The target was a bacterial PBP family phospholipid-binding protein: MKEMEIISPSFINNGYMPKKHTGFDVDISPEFQLLNLSDNVVSIAIIMDDLDIPLRKALNHWLIWNIPKTDKIPENIPYGSSVSLLNNAIQGVAYGRNRYRGPKQPVFVRNTHRYIFNFYALDCFLNLDSHAKKKDLIETMSGHIIQQGSITGKYKR

The starting design was an 82-residue minibinder: MSPAKREMLTQQLLDSIDDFNPYVMIFKEFSNLYGKTAKEYKKGSKKAKEMLPKLAKRIRMIVAELKKINARIQELKALLAQ

Modelled complex:
């Protein structure tokens, strides 16, 4: 079975994210394309973290799950606990509540931060409501992950 | 004020409040690091002696950003009270 690969038209892995995906501009989520999805995949979940918060603590920037199997995640997923255009996929409580919040790091705390988008291909839809945080999503996905993939974007102030 | 403008300002207020939290988190981490570094300085560490003023500068800059965010929050609250 091939590993699930994540690419984006907005940036290459370990490359710089365009300003439009950051809190310094319009702060919209990037488009993603998923390659090599298994036939058994039922749903997709995404966890986005800032890896370069000082002193090793990651900051969770985005949680979304119950996206029906798809090879494309559209740009600019709207704010809200339920995302109708993704068949009522659920956004959980991250740094910006129930929505994508992109890079907005302070200039005096490392100028360049890495933002990892972790994708999980699951064998089911999750029974997990929109009040869930990163820990809740990770626990609920346990035992259901068929494939994983990631893409990392950088942003420099 | 129109309902649409009130909703926009309310969202800006919520975003500003949420922006405050990462700066508080960073402030706490640098303050803890400053405290640990001060202990090493008292033990005679030359590295700690060089680091303390750099850490103090970063803490002052973080506090300055917190003040800016708080000022924006107070401005938004005042606009919404009209």
């Amino acid at each position: 079975m091939k590993e699930m690969e994540i690419i984006s038209p907005s940036f290459i892995n370990n490359g710089y994210m365009p300003k439009k995906h950051t809190g310094f501009d319009v702060d919209i989520s990037p488009e993603f394309q998923l390659l090599n999805l298994s036939d058994n995949v039922v749903s997709i979940a995404i966890i986005m973290d800032d890896l370069d918060i000082p002193l090793r603590k990651a900051l969770n920037h985005w949680l979304i799950w119950n996206i029906p199997k798809t090879d494309k995640i559209p740009e600019n997923i709207p704010y809200g606990s339920s995302v109708s255009l993704l068949n009522n996929a659920i956004q959980g409580v991250a740094y910006g509540r129930n929505r994508y919040r992109g890079p907005k790091q302070p200039v005096f705390v490392r100028n360049t931060h890495r933002y990892i988008f972790n994708f999980y291909a699951l064998d089911c839809f999750l029974n997990l409501d929109s009040h869930a945080k990163k820990k809740d999503l990770i626990e609920t996905m346990s035992g259901h992950i068929i494939q994983q993939g990631s893409i990392t974007g950088k942003y420099k102030r | 004020m129109s309902p649409a403008k009130r909703e926009m300002l309310t969202q800006q207020l919520l975003d500003s409040i949420d922006d405050f939290n990462p700066y508080v988190m960073i402030f706490k981490e640098f303050s803890n690091l400053y405290g640990k570094t001060a202990k090493e300085y008292k033990k005679g560490s030359k590295k700690a002696k060089e680091m303390l003023p750099k850490l103090a500068k970063r803490i002052r800059m973080i506090v300055a950003e917190l003040k800016k965010i708080n000022a924006r929050i107070q401005e938004l609250k005042a606009l919404l009270a009209q």

The site lay mostly in target loops. It combined basic residues (Arg56, Arg97, Arg99, Arg101, Lys104) with a largely nonpolar surface including Ile53, Pro54, Leu55, Tyr95, Pro106, Phe108 and the strand residue Leu59. Binder helix 1 ran across the site, while helix 2 met target Phe108.

All structures and binding changes were computed from a model's assessment of each interface, not measured. Each mutant was built on, and compared with, the best design so far, called the baseline.

## Mutant 1: Phe30 to Val

Binder Phe30, in helix 1, rested against target Val109. With Val there, the predicted interface became neither stronger nor weaker. Val30 made no lasting contact with the target, suggesting that the ring was dispensable in this design.

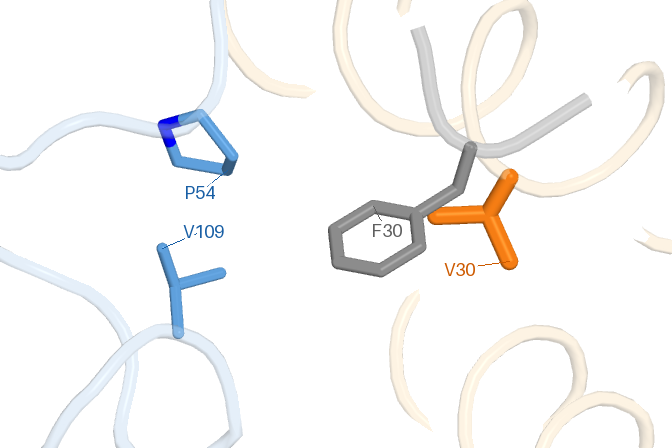
Phe30 to Val, with the old side chain in gray, the new one in orange, and target Pro54 and Val109 in blue. Each close-up shows one of several predicted models, with close polar atoms joined by dashes; a bond that most other predictions lack is treated as absent in the text.

## Mutant 2: Met61 to Phe

Binder Met61, in helix 2, touched target Phe108. Judged against the baseline, the Phe mutant's modelled hold was neither firmer nor looser. The ring reached target Pro106 as well, but binder Arg58 lost its hydrogen bond to the Phe108 backbone, possibly offsetting the added packing.

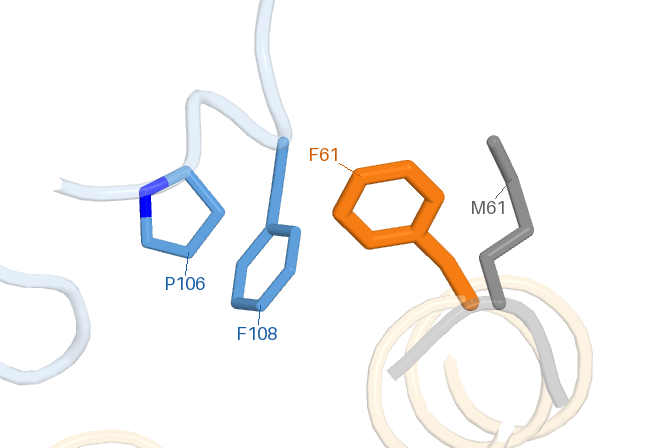
Met61 to Phe, beside target Pro106 and Phe108.

## Mutant 3: Tyr23 to Lys

Binder Tyr23, in helix 1, lay against target Pro106 and Phe108. Given Lys, the binder was predicted to bind worse. It could not be placed reliably, so no contacts were available to explain the loss. Repulsion from nearby target Lys104 was one possibility.

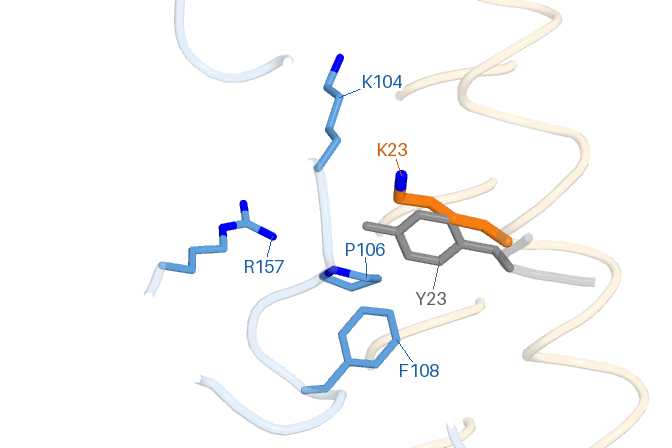
Tyr23 to Lys, with target Lys104, Pro106, Phe108 and Arg157.

## Mutant 4: Pro22 to Val

Binder Pro22, within helix 1, contacted target Leu59 and Tyr95. The Val mutant's predicted affinity rose above the baseline, and the mutation was carried forward. Val22 kept the same partners, while binder Asp15 gained packing and a backbone hydrogen bond with target Arg101. Proline lacks the amide hydrogen that supports a helix, so Val may have made helix 1 more regular while preserving a compact nonpolar contact.

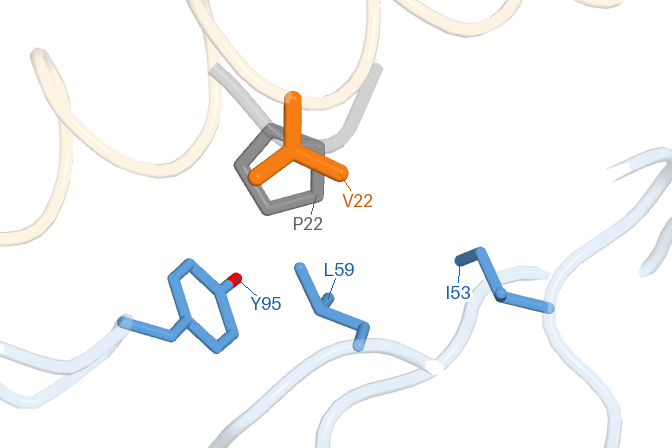
Pro22 to Val, near target Ile53, Leu59 and Tyr95.

## Mutant 5: Ile26 to Phe

Binder Ile26, in helix 1, touched target Ile53. With Phe, the computed interface strength was essentially unchanged. The ring added contacts with target Pro54 and Phe108, but binder Val22 left target Leu59 and other helix 1 contacts lapsed. The extra bulk apparently just redistributed the packing.

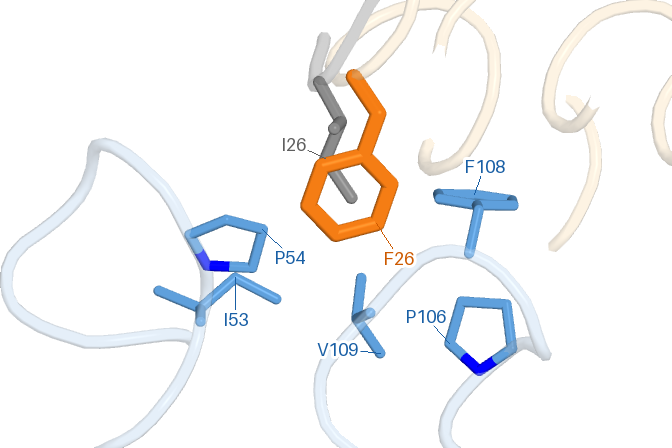
Ile26 to Phe, among target Ile53, Pro54, Pro106, Phe108 and Val109.

## Mutant 6: Glu29 to Ala

In the baseline, Glu29 of binder helix 1 touched target Leu55 and formed a salt bridge with target Arg56. The Ala mutant's predicted hold was about as firm as the baseline's. Ala29 still reached Leu55 but could not pair with Arg56, suggesting that this salt bridge had added little.

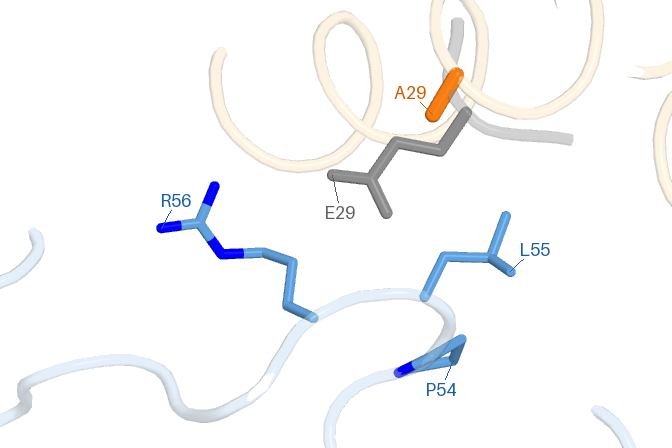
Glu29 to Ala, beside target Pro54, Leu55 and Arg56.

## Mutant 7: Glu29 to Trp

Binder Glu29, the partner of target Leu55 and Arg56, was next replaced by Trp. The binder was expected to bind no differently. Trp29 lay against target Pro54, which binder Phe30 ceased to touch, so one aromatic contact may simply have replaced another.

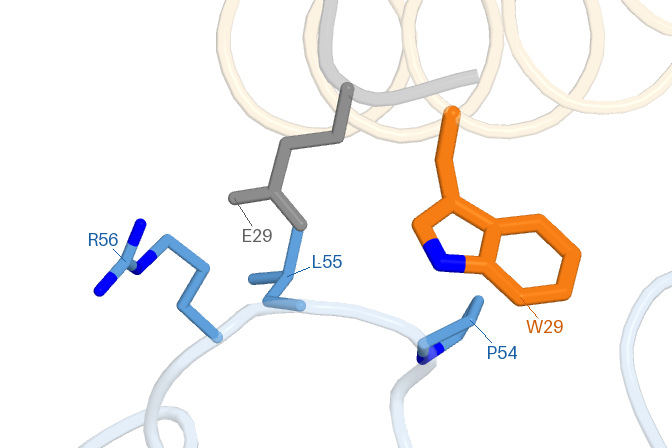
Glu29 to Trp, beside target Pro54, Leu55 and Arg56.

## Mutant 8: Asp19 to Asn

Binder Asp19, in helix 1, formed salt bridges with target Arg101 and Lys104 and a hydrogen bond to target Tyr95. The Asn mutant's predicted affinity sank below the baseline. No dependable bound arrangement emerged. Because Asn is nearly the size of Asp but neutral, the lost charge was the likely cause.

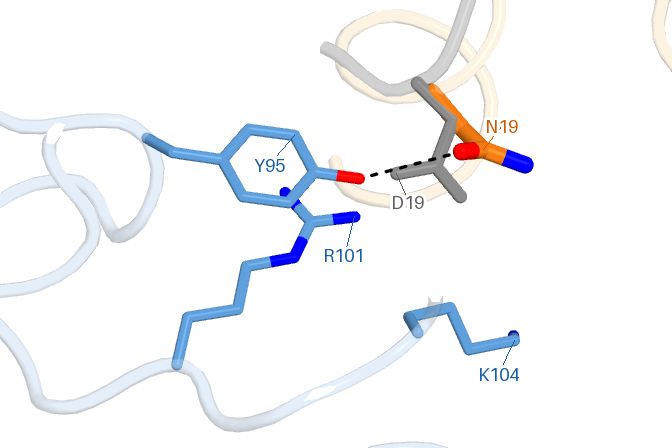
Asp19 to Asn, with target Tyr95, Arg101 and Lys104.

## Mutant 9: Met25 to Tyr

Binder Met25, in helix 1, leaned on target Arg56. Under the mutation to Tyr, the modelled interface grew neither stronger nor weaker. Tyr25 met the same arginine, and binder Phe30 lost contact with target Pro54. The ring seemed to offer no advantage over the flexible Met.

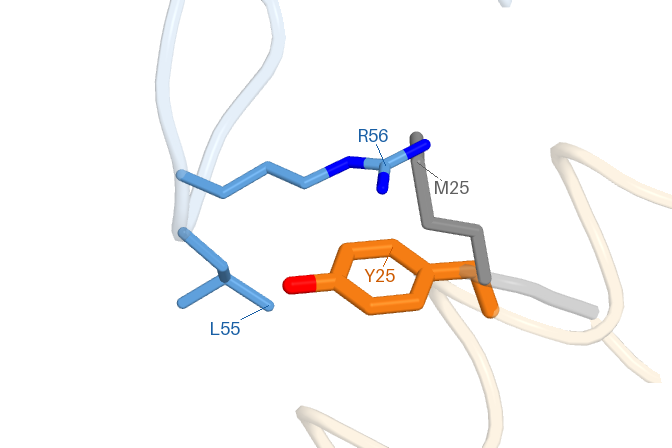
Met25 to Tyr, near target Leu55 and Arg56.

## Mutant 10: Asp15 to Val and Ile26 to Ala

In binder helix 1, Asp15 had a salt bridge to target Arg99, plus packing and a backbone hydrogen bond with target Arg101. Binder Ile26 touched target Ile53. The double mutant's predicted hold was looser than the baseline's.

The binder shifted, bringing Val15 to target Gly96 and Ala26 to target Pro106 and Phe108. Salt bridges from binder Asp18 to target Arg97 and from binder Asp19 to target Lys104 broke. Lost charge pairing and reduced bulk could both have contributed, but the mutations were not tested separately.

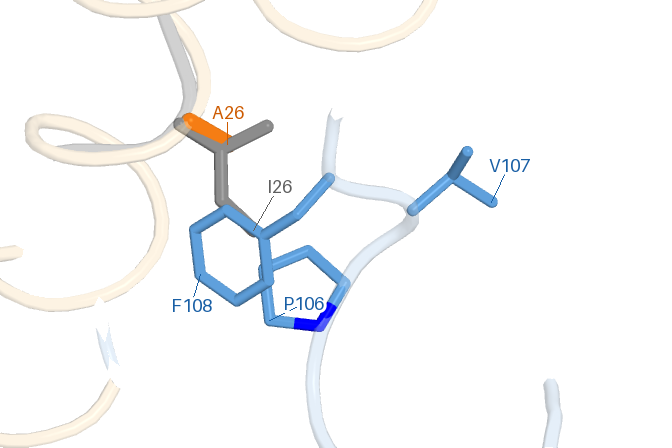
Ile26 to Ala, with the old binder laid onto the new pose, near target Pro106, Val107 and Phe108.

## Mutant 11: Asp15 to Gln

Binder Asp15, which engaged target Arg99 and Arg101, was then mutated alone. Given Gln, the binder was predicted to bind much as before. Gln15 lay against both arginines without a salt bridge, and binder Met25 and Ile26 gained contact with target Leu55. This packing may have compensated for the missing charge.

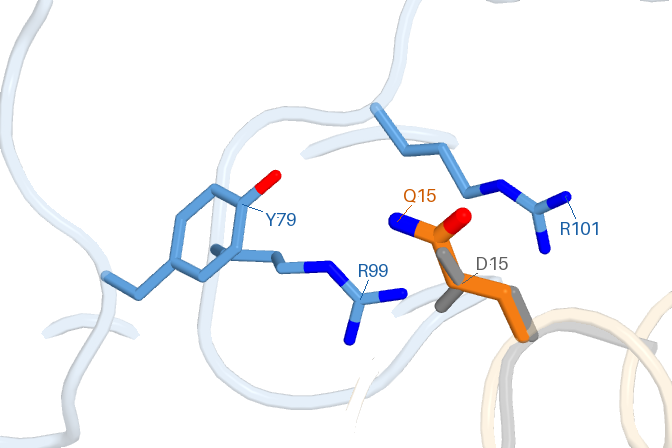
Asp15 to Gln, with target Tyr79, Arg99 and Arg101.

## Mutant 12: Asp18 to Tyr

Binder Asp18, in helix 1, touched target Tyr95 and formed a salt bridge with target Arg97. The Tyr mutant's computed affinity stayed level with the baseline. Tyr18 gave up the bridge and settled against target Ala94 and Tyr95, implying that an acid was not required here.

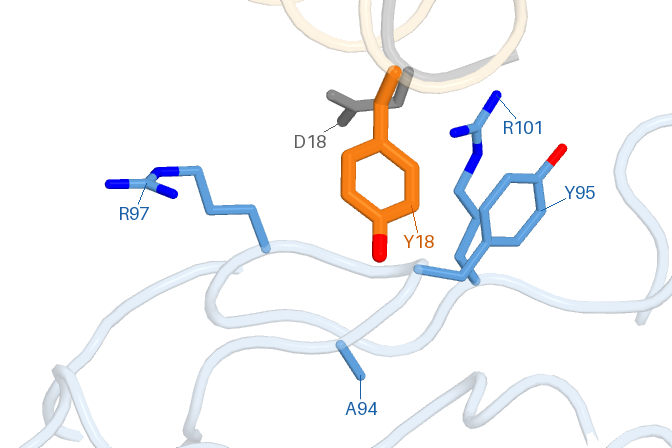
Asp18 to Tyr, among target Ala94, Tyr95, Arg97 and Arg101.

## Mutant 13: Asp18 to Ala and Arg58 to Thr

Binder Asp18 contacted target Tyr95 and Arg97, while Arg58, in helix 2, touched target Phe108 and hydrogen-bonded to its backbone. Under the two mutations, the predicted interface became far stronger, and both entered the baseline.

Ala18 sat against target Gly96 and Arg97, and Thr58 still touched Phe108. Target Arg97 gained a salt bridge with binder Asp15 and a hydrogen bond with binder Gln11, which also reached target Tyr79. Some contacts lapsed, including the hydrogen bond from binder Asp19 to target Tyr95. The small Ala may have let helix 1 fit more closely against the Arg97 loop, and removing Arg58 may have eased repulsion from the basic site. Neither mutation could be credited alone.

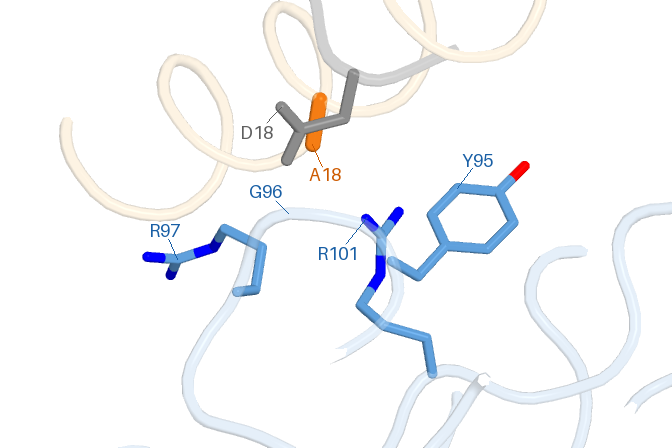
Asp18 to Ala, among target Tyr95, Gly96, Arg97 and Arg101.

## Mutant 14: Tyr23 to Asp

Binder Tyr23 still rested on target Pro106 and Phe108. Against the new baseline, the Asp mutant's modelled hold was neither firmer nor looser. Asp23 only grazed those residues. This suggested that the earlier loss with Lys owed more to positive charge than to removal of the ring, although the baselines differed.

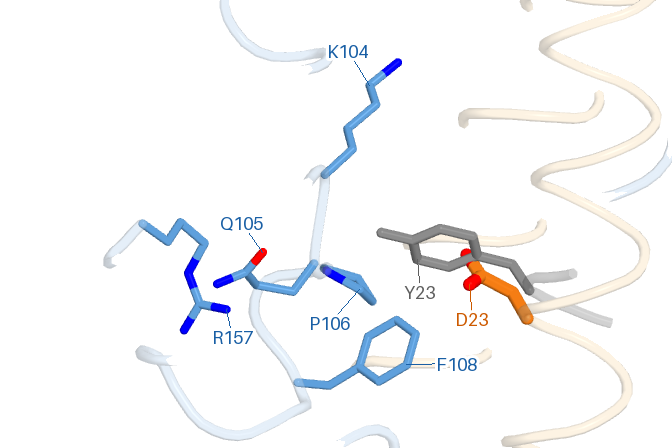
Tyr23 to Asp, with target Lys104, Gln105, Pro106, Phe108 and Arg157.

## Mutant 15: Leu14 to Lys and Phe30 to Leu

In binder helix 1, Leu14 touched target Arg97, and Phe30 touched target Pro54, Leu55 and Val109. Given both mutations, the binder was predicted to bind worse.

Lys14 stayed against Arg97 and hydrogen-bonded to target Asn98, but Arg97 lost its salt bridge with binder Asp15. Leu30 had no persistent partner. A positive charge beside Arg97, lost packing at position 30, or both could have been responsible.

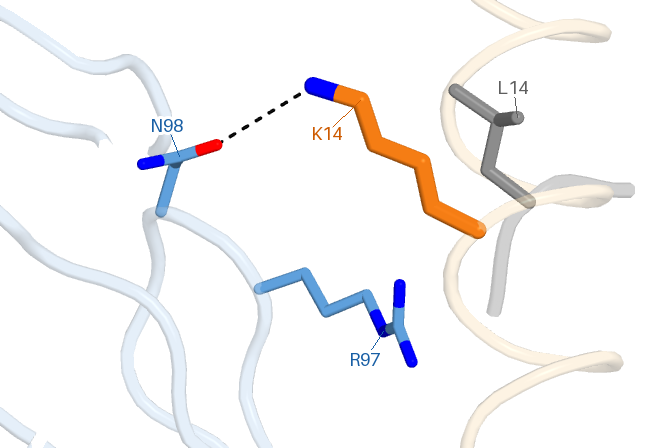
Leu14 to Lys, beside target Arg97 and Asn98.

## Mutant 16: Tyr23 to Leu

Binder Tyr23, lying on target Pro106 and Phe108, was changed to Leu. Predicted affinity remained level with the baseline. Leu23 retained only Phe108, again suggesting that this position did not need an aromatic ring.

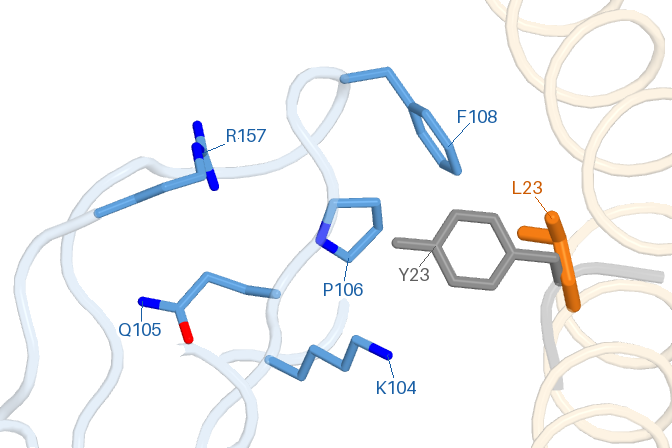
Tyr23 to Leu, with target Lys104, Gln105, Pro106, Phe108 and Arg157.

## Mutant 17: Glu29 to Asp

Binder Glu29 touched target Leu55 and formed a salt bridge with target Arg56. With Asp, the computed interface became stronger, and the mutation was carried forward. The contacts were unchanged and did not explain the gain. A shorter acid might lose less flexibility on forming the bridge, which would fit the longer Glu having fared no better than Ala or Trp.

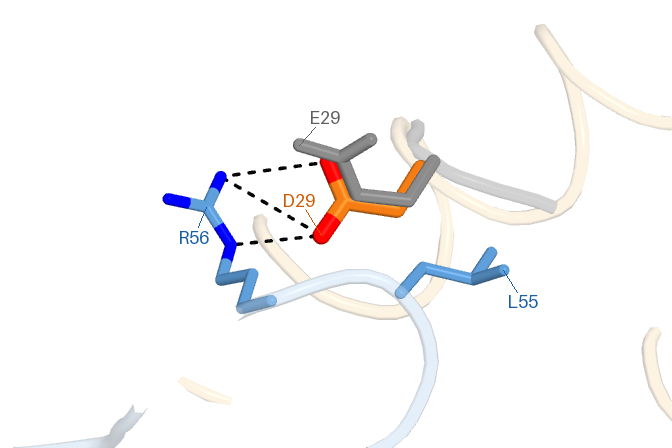
Glu29 to Asp, beside target Leu55 and Arg56.

## Mutant 18: Asp15 to Tyr

Binder Asp15 now formed salt bridges with target Arg97 and Arg99 and touched target Arg101. Judged against the baseline, the Tyr mutant's predicted hold was looser. Tyr15 hydrogen-bonded to target Asp27 and lay against Arg99 and Arg101, but the salt bridges disappeared. Target Arg97 also lost its hydrogen bond with binder Gln11 and its packing with binder Leu14. The new contacts apparently could not replace this network.

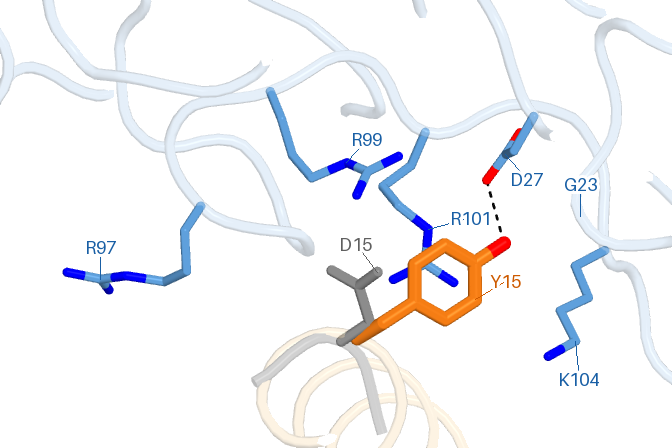
Asp15 to Tyr, among target Asp27, Arg97, Arg99 and Arg101.

## Mutant 19: Asp15 to Ser and Met61 to Glu

Binder Asp15 paired with target Arg97 and Arg99, whereas binder Met61 only brushed target Val107. Given Ser and Glu, the binder was expected to bind worse. Ser15 hydrogen-bonded to target Arg101 and Glu61 touched target Phe108, but the Arg97 network came apart much as with Tyr15. That loss was a plausible cause, although placing an acid against Phe108 may also have carried a cost.

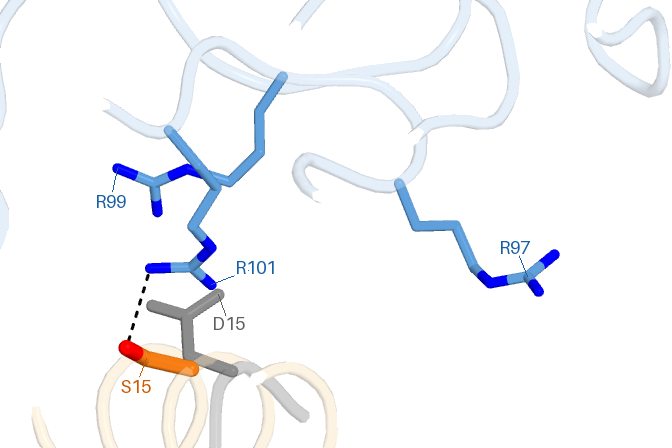
Asp15 to Ser, with target Arg97, Arg99 and Arg101.

## Best design and target preferences

Mutant 17 ranked highest, with far better predicted binding than the start: MSPAKREMLTQQLLDSIADFNVYVMIFKDFSNLYGKTAKEYKKGSKKAKEMLPKLAKTIRMIVAELKKINARIQELKALLAQ

It carried Asp18 to Ala, Pro22 to Val, Glu29 to Asp and Arg58 to Thr, and its interface was modelled with confidence.

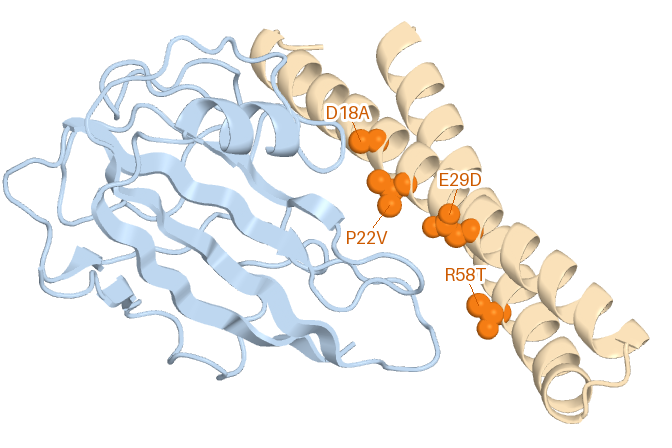
The whole final complex, with the target in pale blue, the binder in pale orange, and side chains that differ from the start as orange spheres.

The predictions favored a helix presenting short acids to the target's basic loops: binder Asp15 to Arg97 and Arg99, Asp19 to Arg101 and Lys104, and Asp29 to Arg56. Placement appeared to matter more than the number of acids, since the largest gain came with a small Ala replacing Asp18, together with a neutral Thr at 58. Binder Gln11 and Leu14 completed the contacts around target Arg97.

On the nonpolar surface, the predictions favored Val over Pro at binder position 22, against target Tyr95. Hydrophobic binder residues Ile26, Phe30 and Leu33 covered the target's Ile53 to Leu55 stretch, and binder Ile26, Thr58 and Ile62 met target Phe108. Larger aromatic side chains at binder positions 18, 25, 26, 29 and 61 brought no predicted benefit, and position 23 accepted Tyr, Leu or Asp.

The predictions argued against neutralizing binder Asp19, placing Lys at 23, or placing Tyr at 15. Gln at 15 was tolerated, but was tested only before Asp15 paired with target Arg97. The binder combinations Val15 with Ala26, Lys14 with Leu30, and Ser15 with Glu61 were also disfavored, though only as pairs.